# Mutating a minibinder against a bacterial PIN domain protein

The binder covers a mostly helical surface on its target, a bacterial PIN domain protein. Leucines, alanines and a proline offer nonpolar packing, while arginines, a lysine and several acidic side chains offer partners for salt bridges and hydrogen bonds.

Target sequence: MNVYPDTSFLVSLYALDANSPQAARKMRDPHAVFLLSDLAELELMNALQQRLFRKELKAVEIQASQTAFKEDLQAGVFQRRPVGTGVLYGRALQLSRKWTATLGTRTLDILHVAFALELRADMFFTFDRQQSKLAHAEGLKVF

Starting binder, 64 residues: MKEVLEKMSNEDLKFFGKYNERILRSIYESGDKELSPKYKEFLKEVKKDSDLFSPDFLDLVEKF

Modelled complex:
Amino acid sequence: MNVYPDTSFLVSLYALDANSPQAARKMRDPHAVFLLSDLAELELMNALQQRLFRKELKAVEIQASQTAFKEDLQAGVFQRRPVGTGVLYGRALQLSRKWTATLGTRTLDILHVAFALELRADMFFTFDRQQSKLAHAEGLKVF
Amino acid sequence: MKEVLEKMSNEDLKFFGKYNERILRSIYESGDKELSPKYKEFLKEVKKDSDLFSPDFLDLVEKF
């Protein structure tokens, strides 16, 4: 079972918030293969810096979160698979044409779903309601 | 957070604790014991429900 976690899910997993227990629980599934896109990694790292900018977390706490993520990458917790830029943006343009006028989806929401589809995800893990609408509309099983 | 924790199985809680243990251990080993309000509140909740967490995790929590 291929699972695509978006940025909101990854942030809850590595930076403590109200959704962290549910994120940790979902990572325990022994049948899940967790996919990682370059976009989700970038957004996770940037979200941690935003927490520091807003003074919600301290620098040492951000560094600890970054270290935990790096350890998970080294341990093979996430699978990276290449997606060609042309293929990704071609899919993203199709999704935009199909859904944005009715769902109001944001560009990054579109890119996450385009990645999920091209990586052949079966499930899409997110705590973001707008993201969830697009993933659901494209037939992904949403958590 | 409390409502979600109360609905989790003991095994889910142990896994959640292990996931956060390495983050807290990394913070502790950095030498900075002063936590942000978010982490202070989390540790307060862990201590209130200490029966749900492993002894190793609780030992670490007590160091803060």
């Amino acid at each position: 079972m291929n699972v695509y976690p978006d940025t909101s899910f990854l942030v809850s997993l590595y930076a403590l918030d109200a959704n962290s227990p549910q994120a940790a629980r979902k990572m325990r599934d022994p049948h899940a293969v967790f996919l990682l896109s370059d976009l989700a990694e970038l957004e996770l790292m940037n979200a941690l810096q935003q927490r520091l900018f807003r003074k919600e977390l301290k620098a040492v706490e951000i560094q600890a979160s970054q270290t935990a993520f790096k350890e998970d990458l080294q341990a093979g917790v996430f699978q990276r698979r290449p997606v060609g830029t042309g293929v990704l943006y071609g899919r993203a343009l199709q999704l935009s044409r199909k859904w944005t006028a009715t769902l109001g989806t944001r560009t990054l929401d579109i890119l996450h779903v385009a990645f999920a589809l091209e990586l052949r995800a079966d499930m899409f893990f997110t705590f973001d309601r707008q993201q969830s609408k697009l993933a659901h509309a494209e037939g992904l099983k949403v958590f | 957070m409390k409502e979600v924790l109360e609905k989790m199985s003991n095994e889910d809680l142990k896994f959640f604790g292990k996931y956060n243990e390495r983050i807290l251990r990394s913070i502790y080993e950095s030498g900075d014991k002063e936590l942000s309000p978010k982490y202070k509140e989390f540790l307060k909740e862990v201590k209130k429900d200490s029966d749900l967490f492993s002894p190793d995790f609780l030992d670490l929590v007590e160091k803060f």

In the starting design, the binder's first helix sits against target P21. Its second helix runs from target A24 and R28 past D72 and A68 to A64, and the following loop and third helix meet target L57, E61 and L16.

All structures here are computer models, and all effects on binding are predicted from them rather than measured. Each mutant is made from the current lead, initially the starting design, and compared with it.

## 1. I27->Y

Binding-wise, the I27->Y mutant is predicted to be severely impaired. Binder I27, in helix 2, rests against target E61 and A64. With tyrosine, the binder cannot be placed reliably, so there are no new contacts to interpret. The ring may be too large for this spot. The lead keeps I27.

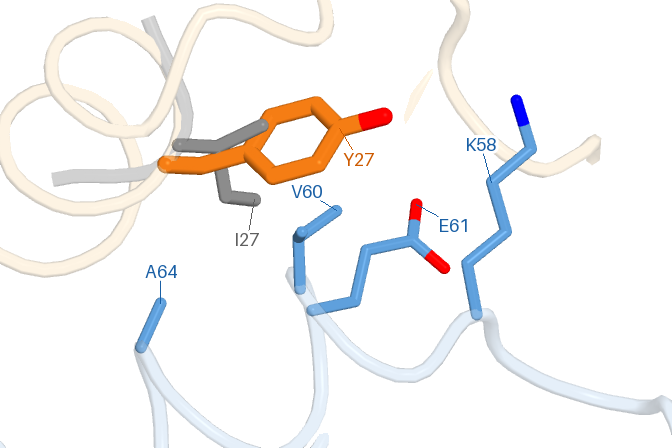
I27->Y, with the old side chain in gray, the new one in orange, and target K58, V60, E61 and A64 in blue. Throughout, dashed lines are the polar contacts of just the one model drawn; the text goes by what most predictions agree on, which may be fewer bonds.

## 2. K38->F

The mutation modeled here is K38->F, and it appears to impair binding. In helix 3, binder K38 touches target L16 and L57 and hydrogen-bonds to the L16 backbone. Phenylalanine retains only the L16 packing, and binder M1 and V4 also lose contacts. Any relief from removing a positive charge near target R51 seems insufficient to compensate, and K38 stays.

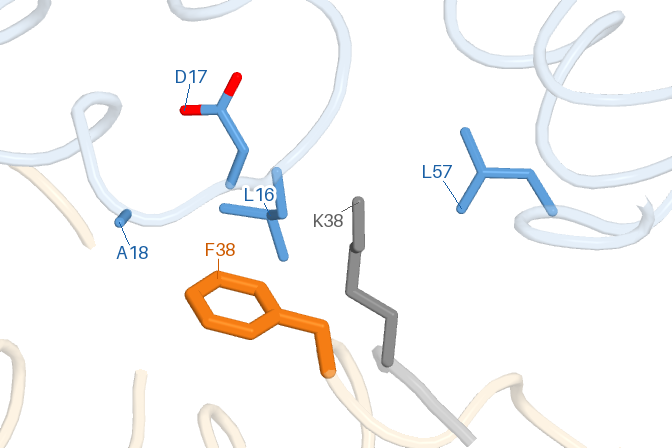
K38->F beside target L16, D17, A18 and L57.

## 3. R22->T

The R22->T mutant seems, in the model, to bind less strongly than the current lead. From helix 2, binder R22 lies against target A68 and forms salt bridges with E71 and D72. Threonine still reaches A68, but it is short and uncharged, and losing the bridges probably explains the decline. R22 is retained.

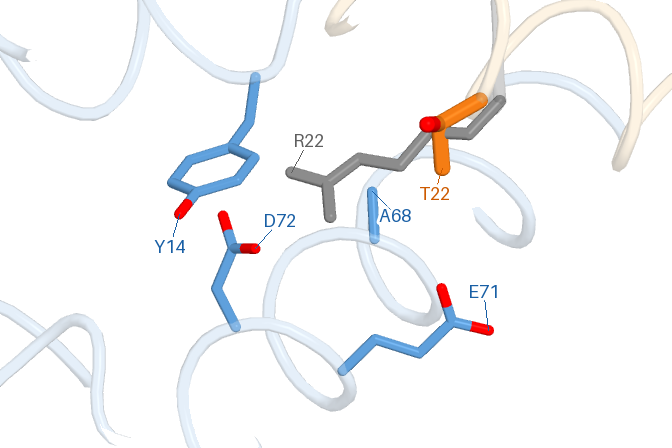
R22->T with target Y14, A68, E71 and D72.

## 4. V4->I

For V4->I, the predicted effect on binding is essentially null. Binder V4, in helix 1, touches target P21 and Q22, whereas isoleucine touches only P21. A larger hydrophobic side chain apparently offers no advantage here, and the lead is unchanged.

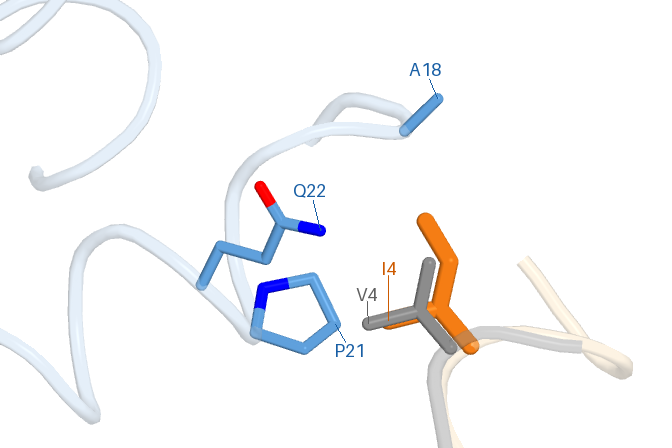
V4->I near target A18, P21 and Q22.

## 5. S30->T

Versus the current lead, the S30->T mutant is expected to be about as good a binder. Binder S30, in helix 2, only grazes target V60. Threonine, with its extra methyl group, makes fuller contact, while binder V4 loses target Q22. The mutation is not carried forward.

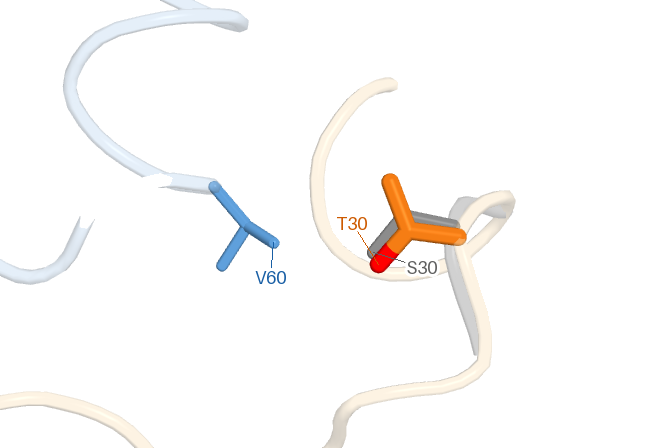
S30->T next to target V60.

## 6. F42->P

After F42->P, the binder is predicted to bind more loosely. Binder F42 sits against target L16. Proline touches both L16 and D17, and binder L43 also reaches target L16, but the hydrogen bond from binder K38 disappears. Proline lacks a backbone NH and may distort helix 3, which could outweigh the added contacts. F42 stays.

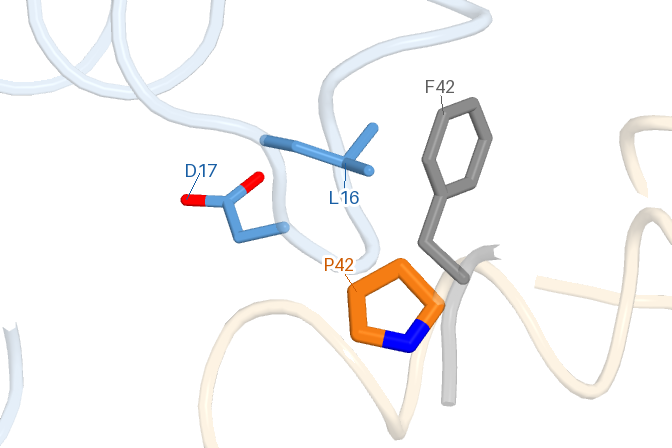
F42->P alongside target L16 and D17.

## 7. L5->F

In predicted binding, the L5->F mutant is about unchanged. Either side chain meets target P21 from helix 1. Binder M1 and V4 lose some packing, and binder K38 loses its hydrogen bond to target L16, without evident net cost. The lead keeps L5.

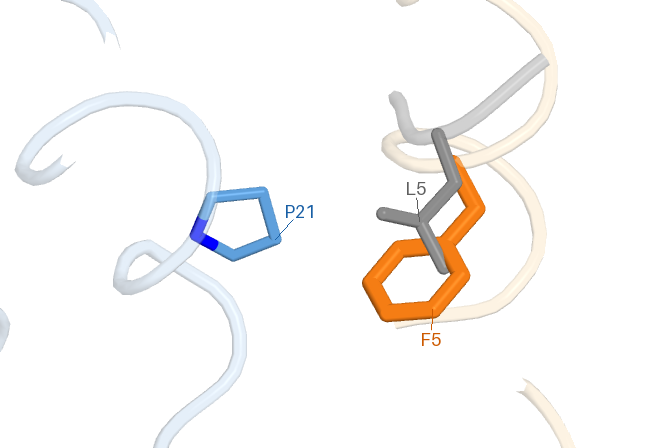
L5->F against target P21.

## 8. V4->S

Modeling V4->S suggests that it enhances binding. Binder V4 contacts target P21 and Q22, while the small, polar serine merely brushes Q22. Elsewhere, binder Y19 gains target A24 and M27, and binder Y39 hydrogen-bonds to the target L16 backbone, although binder M1, F15 and F16 lose some packing. The benefit may come indirectly, from how the rest of the interface settles. This mutant becomes the current lead.

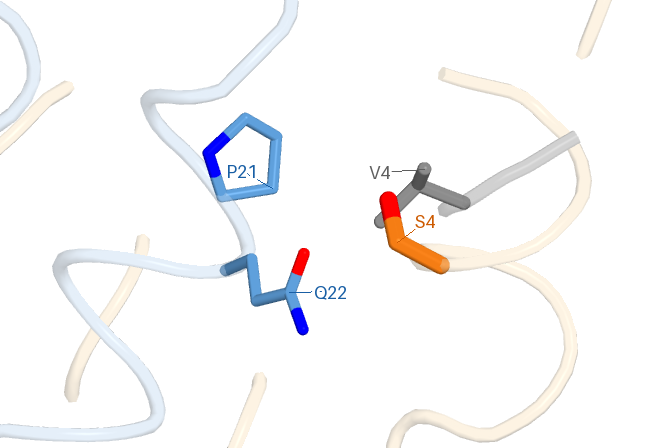
V4->S with target P21 and Q22.

## 9. K7->A

The K7->A mutant is computed to bind less strongly than the current lead. Neither residue at this helix 1 position makes a lasting contact with the target. Changes elsewhere run both ways: binder Y19 gains a hydrogen bond to target D72, for example, while binder Y39 loses its bond to target L16. The contacts do not explain the result. K7 is retained.

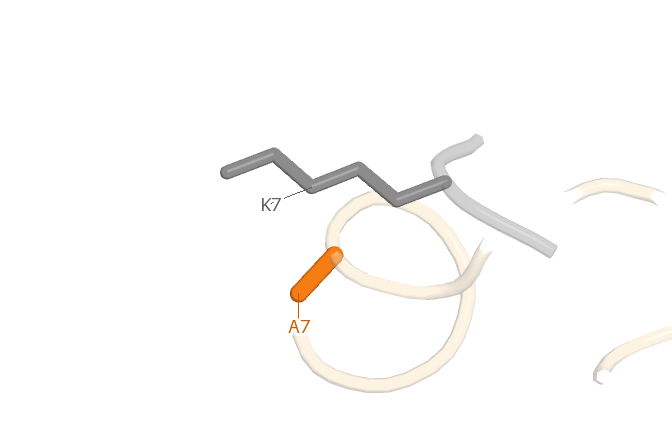
K7->A, with the old binder laid onto the new pose and no target residue close enough to draw.

## 10. N20->Q

For N20->Q, the computed effect on binding is favorable. Binder N20, in helix 2, rests on target L16 and S20, which the longer glutamine only skims. Its binder neighbors adjust: F15 regains target A24, F16 regains target S20, and Y19 trades packing against target A24 and M27 for a hydrogen bond to D72. Glutamine may let the helix seat better. The new lead carries S4 and Q20.

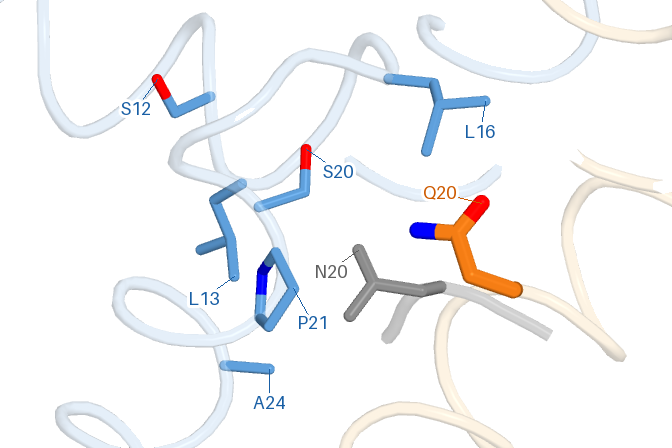
N20->Q among target S12, L13, L16, S20, P21 and A24.

## 11. F16->M

Next to the current lead, the F16->M mutant is predicted to be the weaker binder. From helix 2, binder F16 covers target S20, P21 and A24. Methionine gives up A24 for target L16, and binder M1 and L5 come away from target P21. A flexible chain may support this cluster less well than a broad, rigid ring. F16 stays.

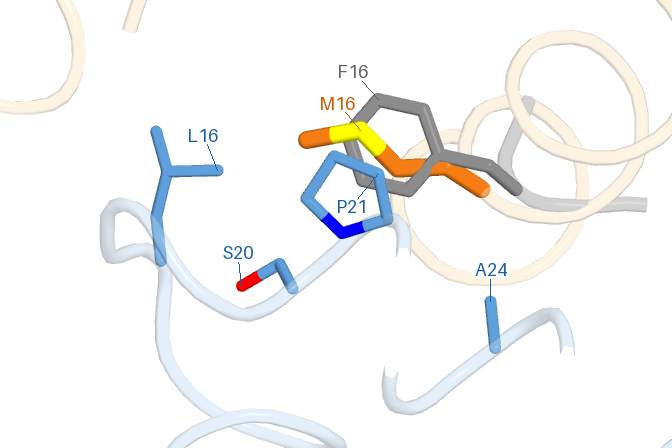
F16->M beside target L16, S20, P21 and A24.

## 12. F15->V

After F15->V, the binder is expected to bind much as before. Binder F15, in helix 2, contacts target A24, M27 and R28. The smaller valine loses M27, binder F16 gains target L16, and binder Y19 loses its hydrogen bond to target D72. A ring seems dispensable at binder position 15, but the lead is unchanged.

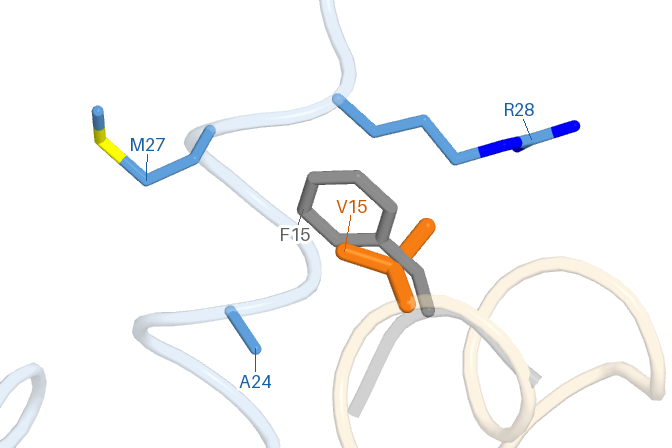
F15->V facing target A24, M27 and R28.

## 13. K38->Y

Binding-wise, the K38->Y mutant is modeled as greatly impaired. In this lead, binder K38 touches target L16 and L57, close to R51. Tyrosine keeps L16, adds target D17 and hydrogen-bonds to the target A18 backbone, but leaves L57. Phenylalanine also loses L57, suggesting that an aromatic ring fits poorly where the slender lysine lies. The lead keeps K38.

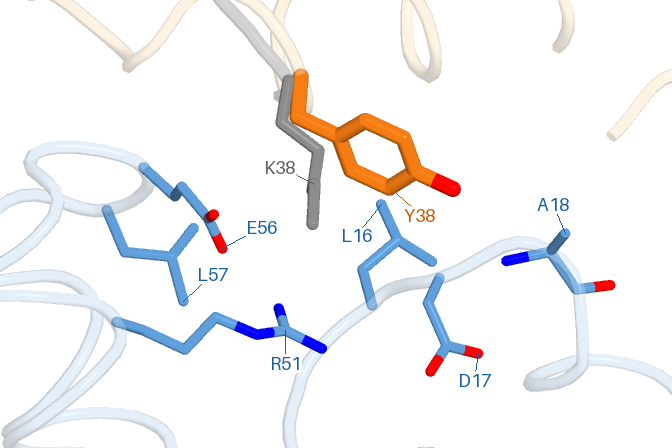
K38->Y with target L16, D17, A18, R51, E56 and L57.

## 14. F15->M

The modeled change is F15->M, and it appears to enhance binding. Methionine meets the same target residues as phenylalanine, namely A24, M27 and R28, and binder E34 gains a salt bridge with target K58. Unlike valine, methionine reaches M27, and it may follow the surface better than a rigid ring, although the distant bridge could also contribute. M15 joins S4 and Q20 in the new lead.

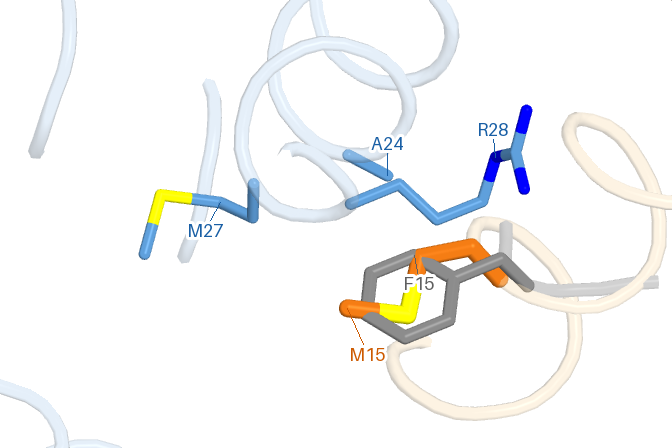
F15->M against target A24, M27 and R28.

## 15. D32->K

The D32->K mutant seems, by prediction, to bind about as strongly as the current lead. Binder D32, in a loop, pairs with target K58 in the starting design, but in this lead it only grazes target V60, as does lysine. Such marginal contact may be why reversing the charge matters little. D32 stays.

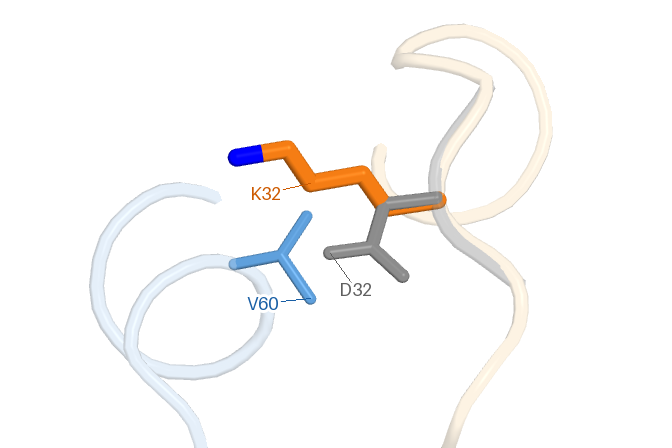
D32->K near target V60.

## 16. K38->P

For K38->P, the predicted effect on binding is roughly neutral. Proline keeps target L57 but gives up both packing and hydrogen bonding with target L16. In the preceding binder loop, D32 replaces E34 as the salt-bridge partner of target K58, and S36 bonds to that residue's backbone. Lysine thus looks replaceable, and the aromatic mutants may suffer from their bulk or from losing L57. The lead is unchanged.

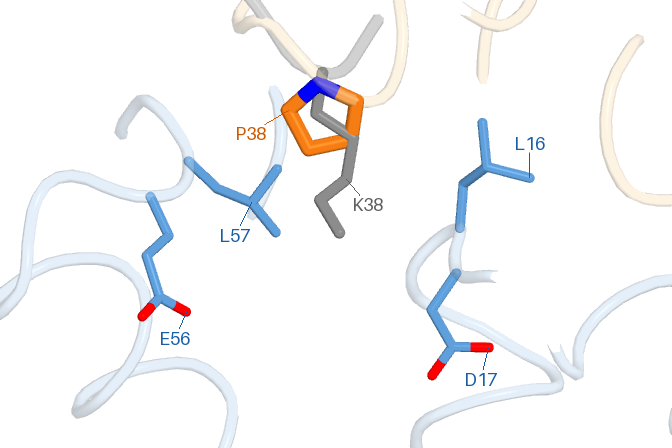
K38->P alongside target L16, D17, E56 and L57.

## 17. I23->V

Versus the current lead, the I23->V mutant is computed to be a comparable binder. Binder I23, in helix 2, leans on target Y14. Valine, one carbon smaller, only brushes target Y14, A64 and A68, so close packing here seems to contribute little. The mutation is not carried forward.

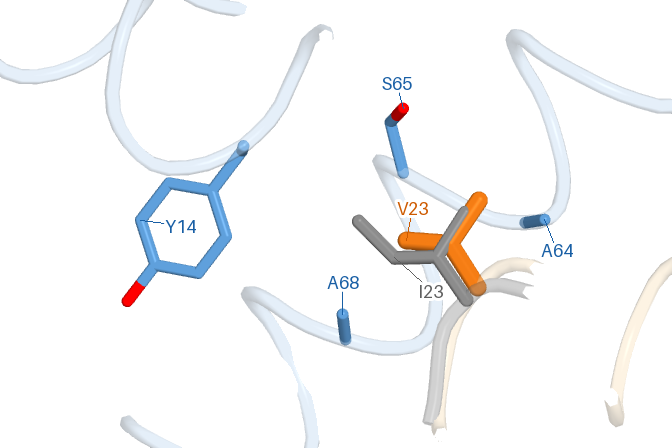
I23->V with target Y14, A64, S65 and A68.

## 18. Y19->M

After Y19->M, the binder is expected to bind more loosely. Binder Y19, in helix 2, contacts target L13 and Y14 and hydrogen-bonds to D72. Methionine preserves the packing but loses the bond, while binder M15 loses target M27 and binder I23 loses target Y14. Since F15->V sheds the same bond without net cost, the ring's support of its neighbors may matter too. Y19 is retained.

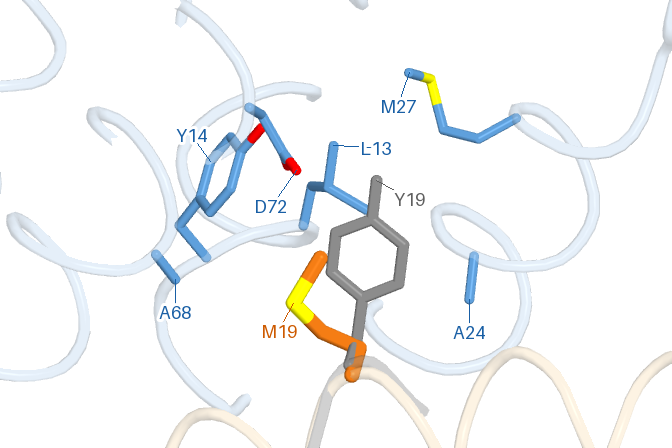
Y19->M among target L13, Y14, A24, M27, A68 and D72.

## 19. F16->G

In predicted binding, the F16->G mutant is severely impaired. Without the ring that covers target S20, P21 and A24, glycine only skims target A24 and R25. The binder shifts, and its M1, L5 and M8 all leave target P21. New contacts from binder Y19 and Q20 apparently cannot compensate, and glycine may also destabilize helix 2. F16 stays.

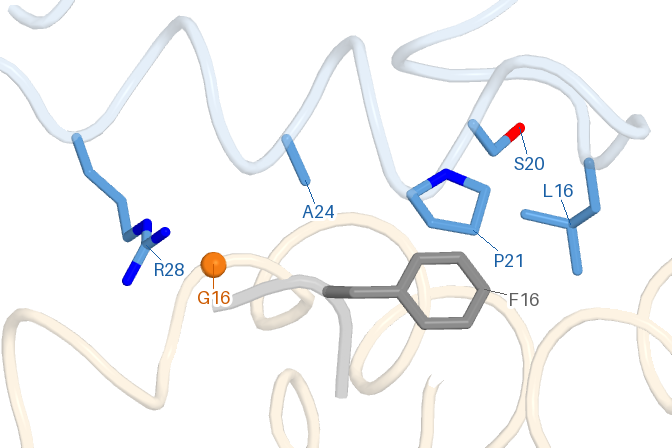
F16->G beside target L16, S20, P21, A24 and R28.

## The final design

The best design overall carries V4->S, N20->Q and F15->M. It is predicted to bind far better than the starting design, and its interface is modeled with confidence.

Final sequence: MKESLEKMSNEDLKMFGKYQERILRSIYESGDKELSPKYKEFLKEVKKDSDLFSPDFLDLVEKF

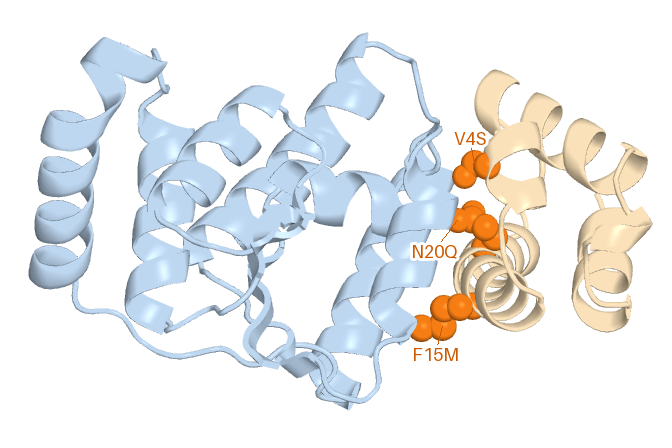
The whole final complex, with the target in pale blue, the binder in pale orange and the mutated side chains S4, M15 and Q20 as orange spheres.

## What this target wants from a binder

The predictions favor an interface built around binder helix 2. They prefer phenylalanine at position 16 over target S20, P21 and A24, tyrosine at 19 against target L13, Y14 and D72, and arginine at 22 to pair with target E71 and D72. Isoleucine suits position 27 beside target E61 and A64, and flexible methionine is the best residue tried at 15, along target A24, M27 and R28.

In binder helix 3, the models favor phenylalanine at 42 against target L16, and a nonaromatic residue at 38 that stays in touch with target L57. They also prefer small, polar serine at binder position 4 and glutamine at 20, even though both make little direct contact.

The binder changes predicted to cost most are tyrosine at 27 or 38 and glycine at 16. The predictions also argue against phenylalanine at 38, methionine at 16 or 19, threonine at 22, proline at 42 and, for reasons the contacts do not reveal, alanine at 7.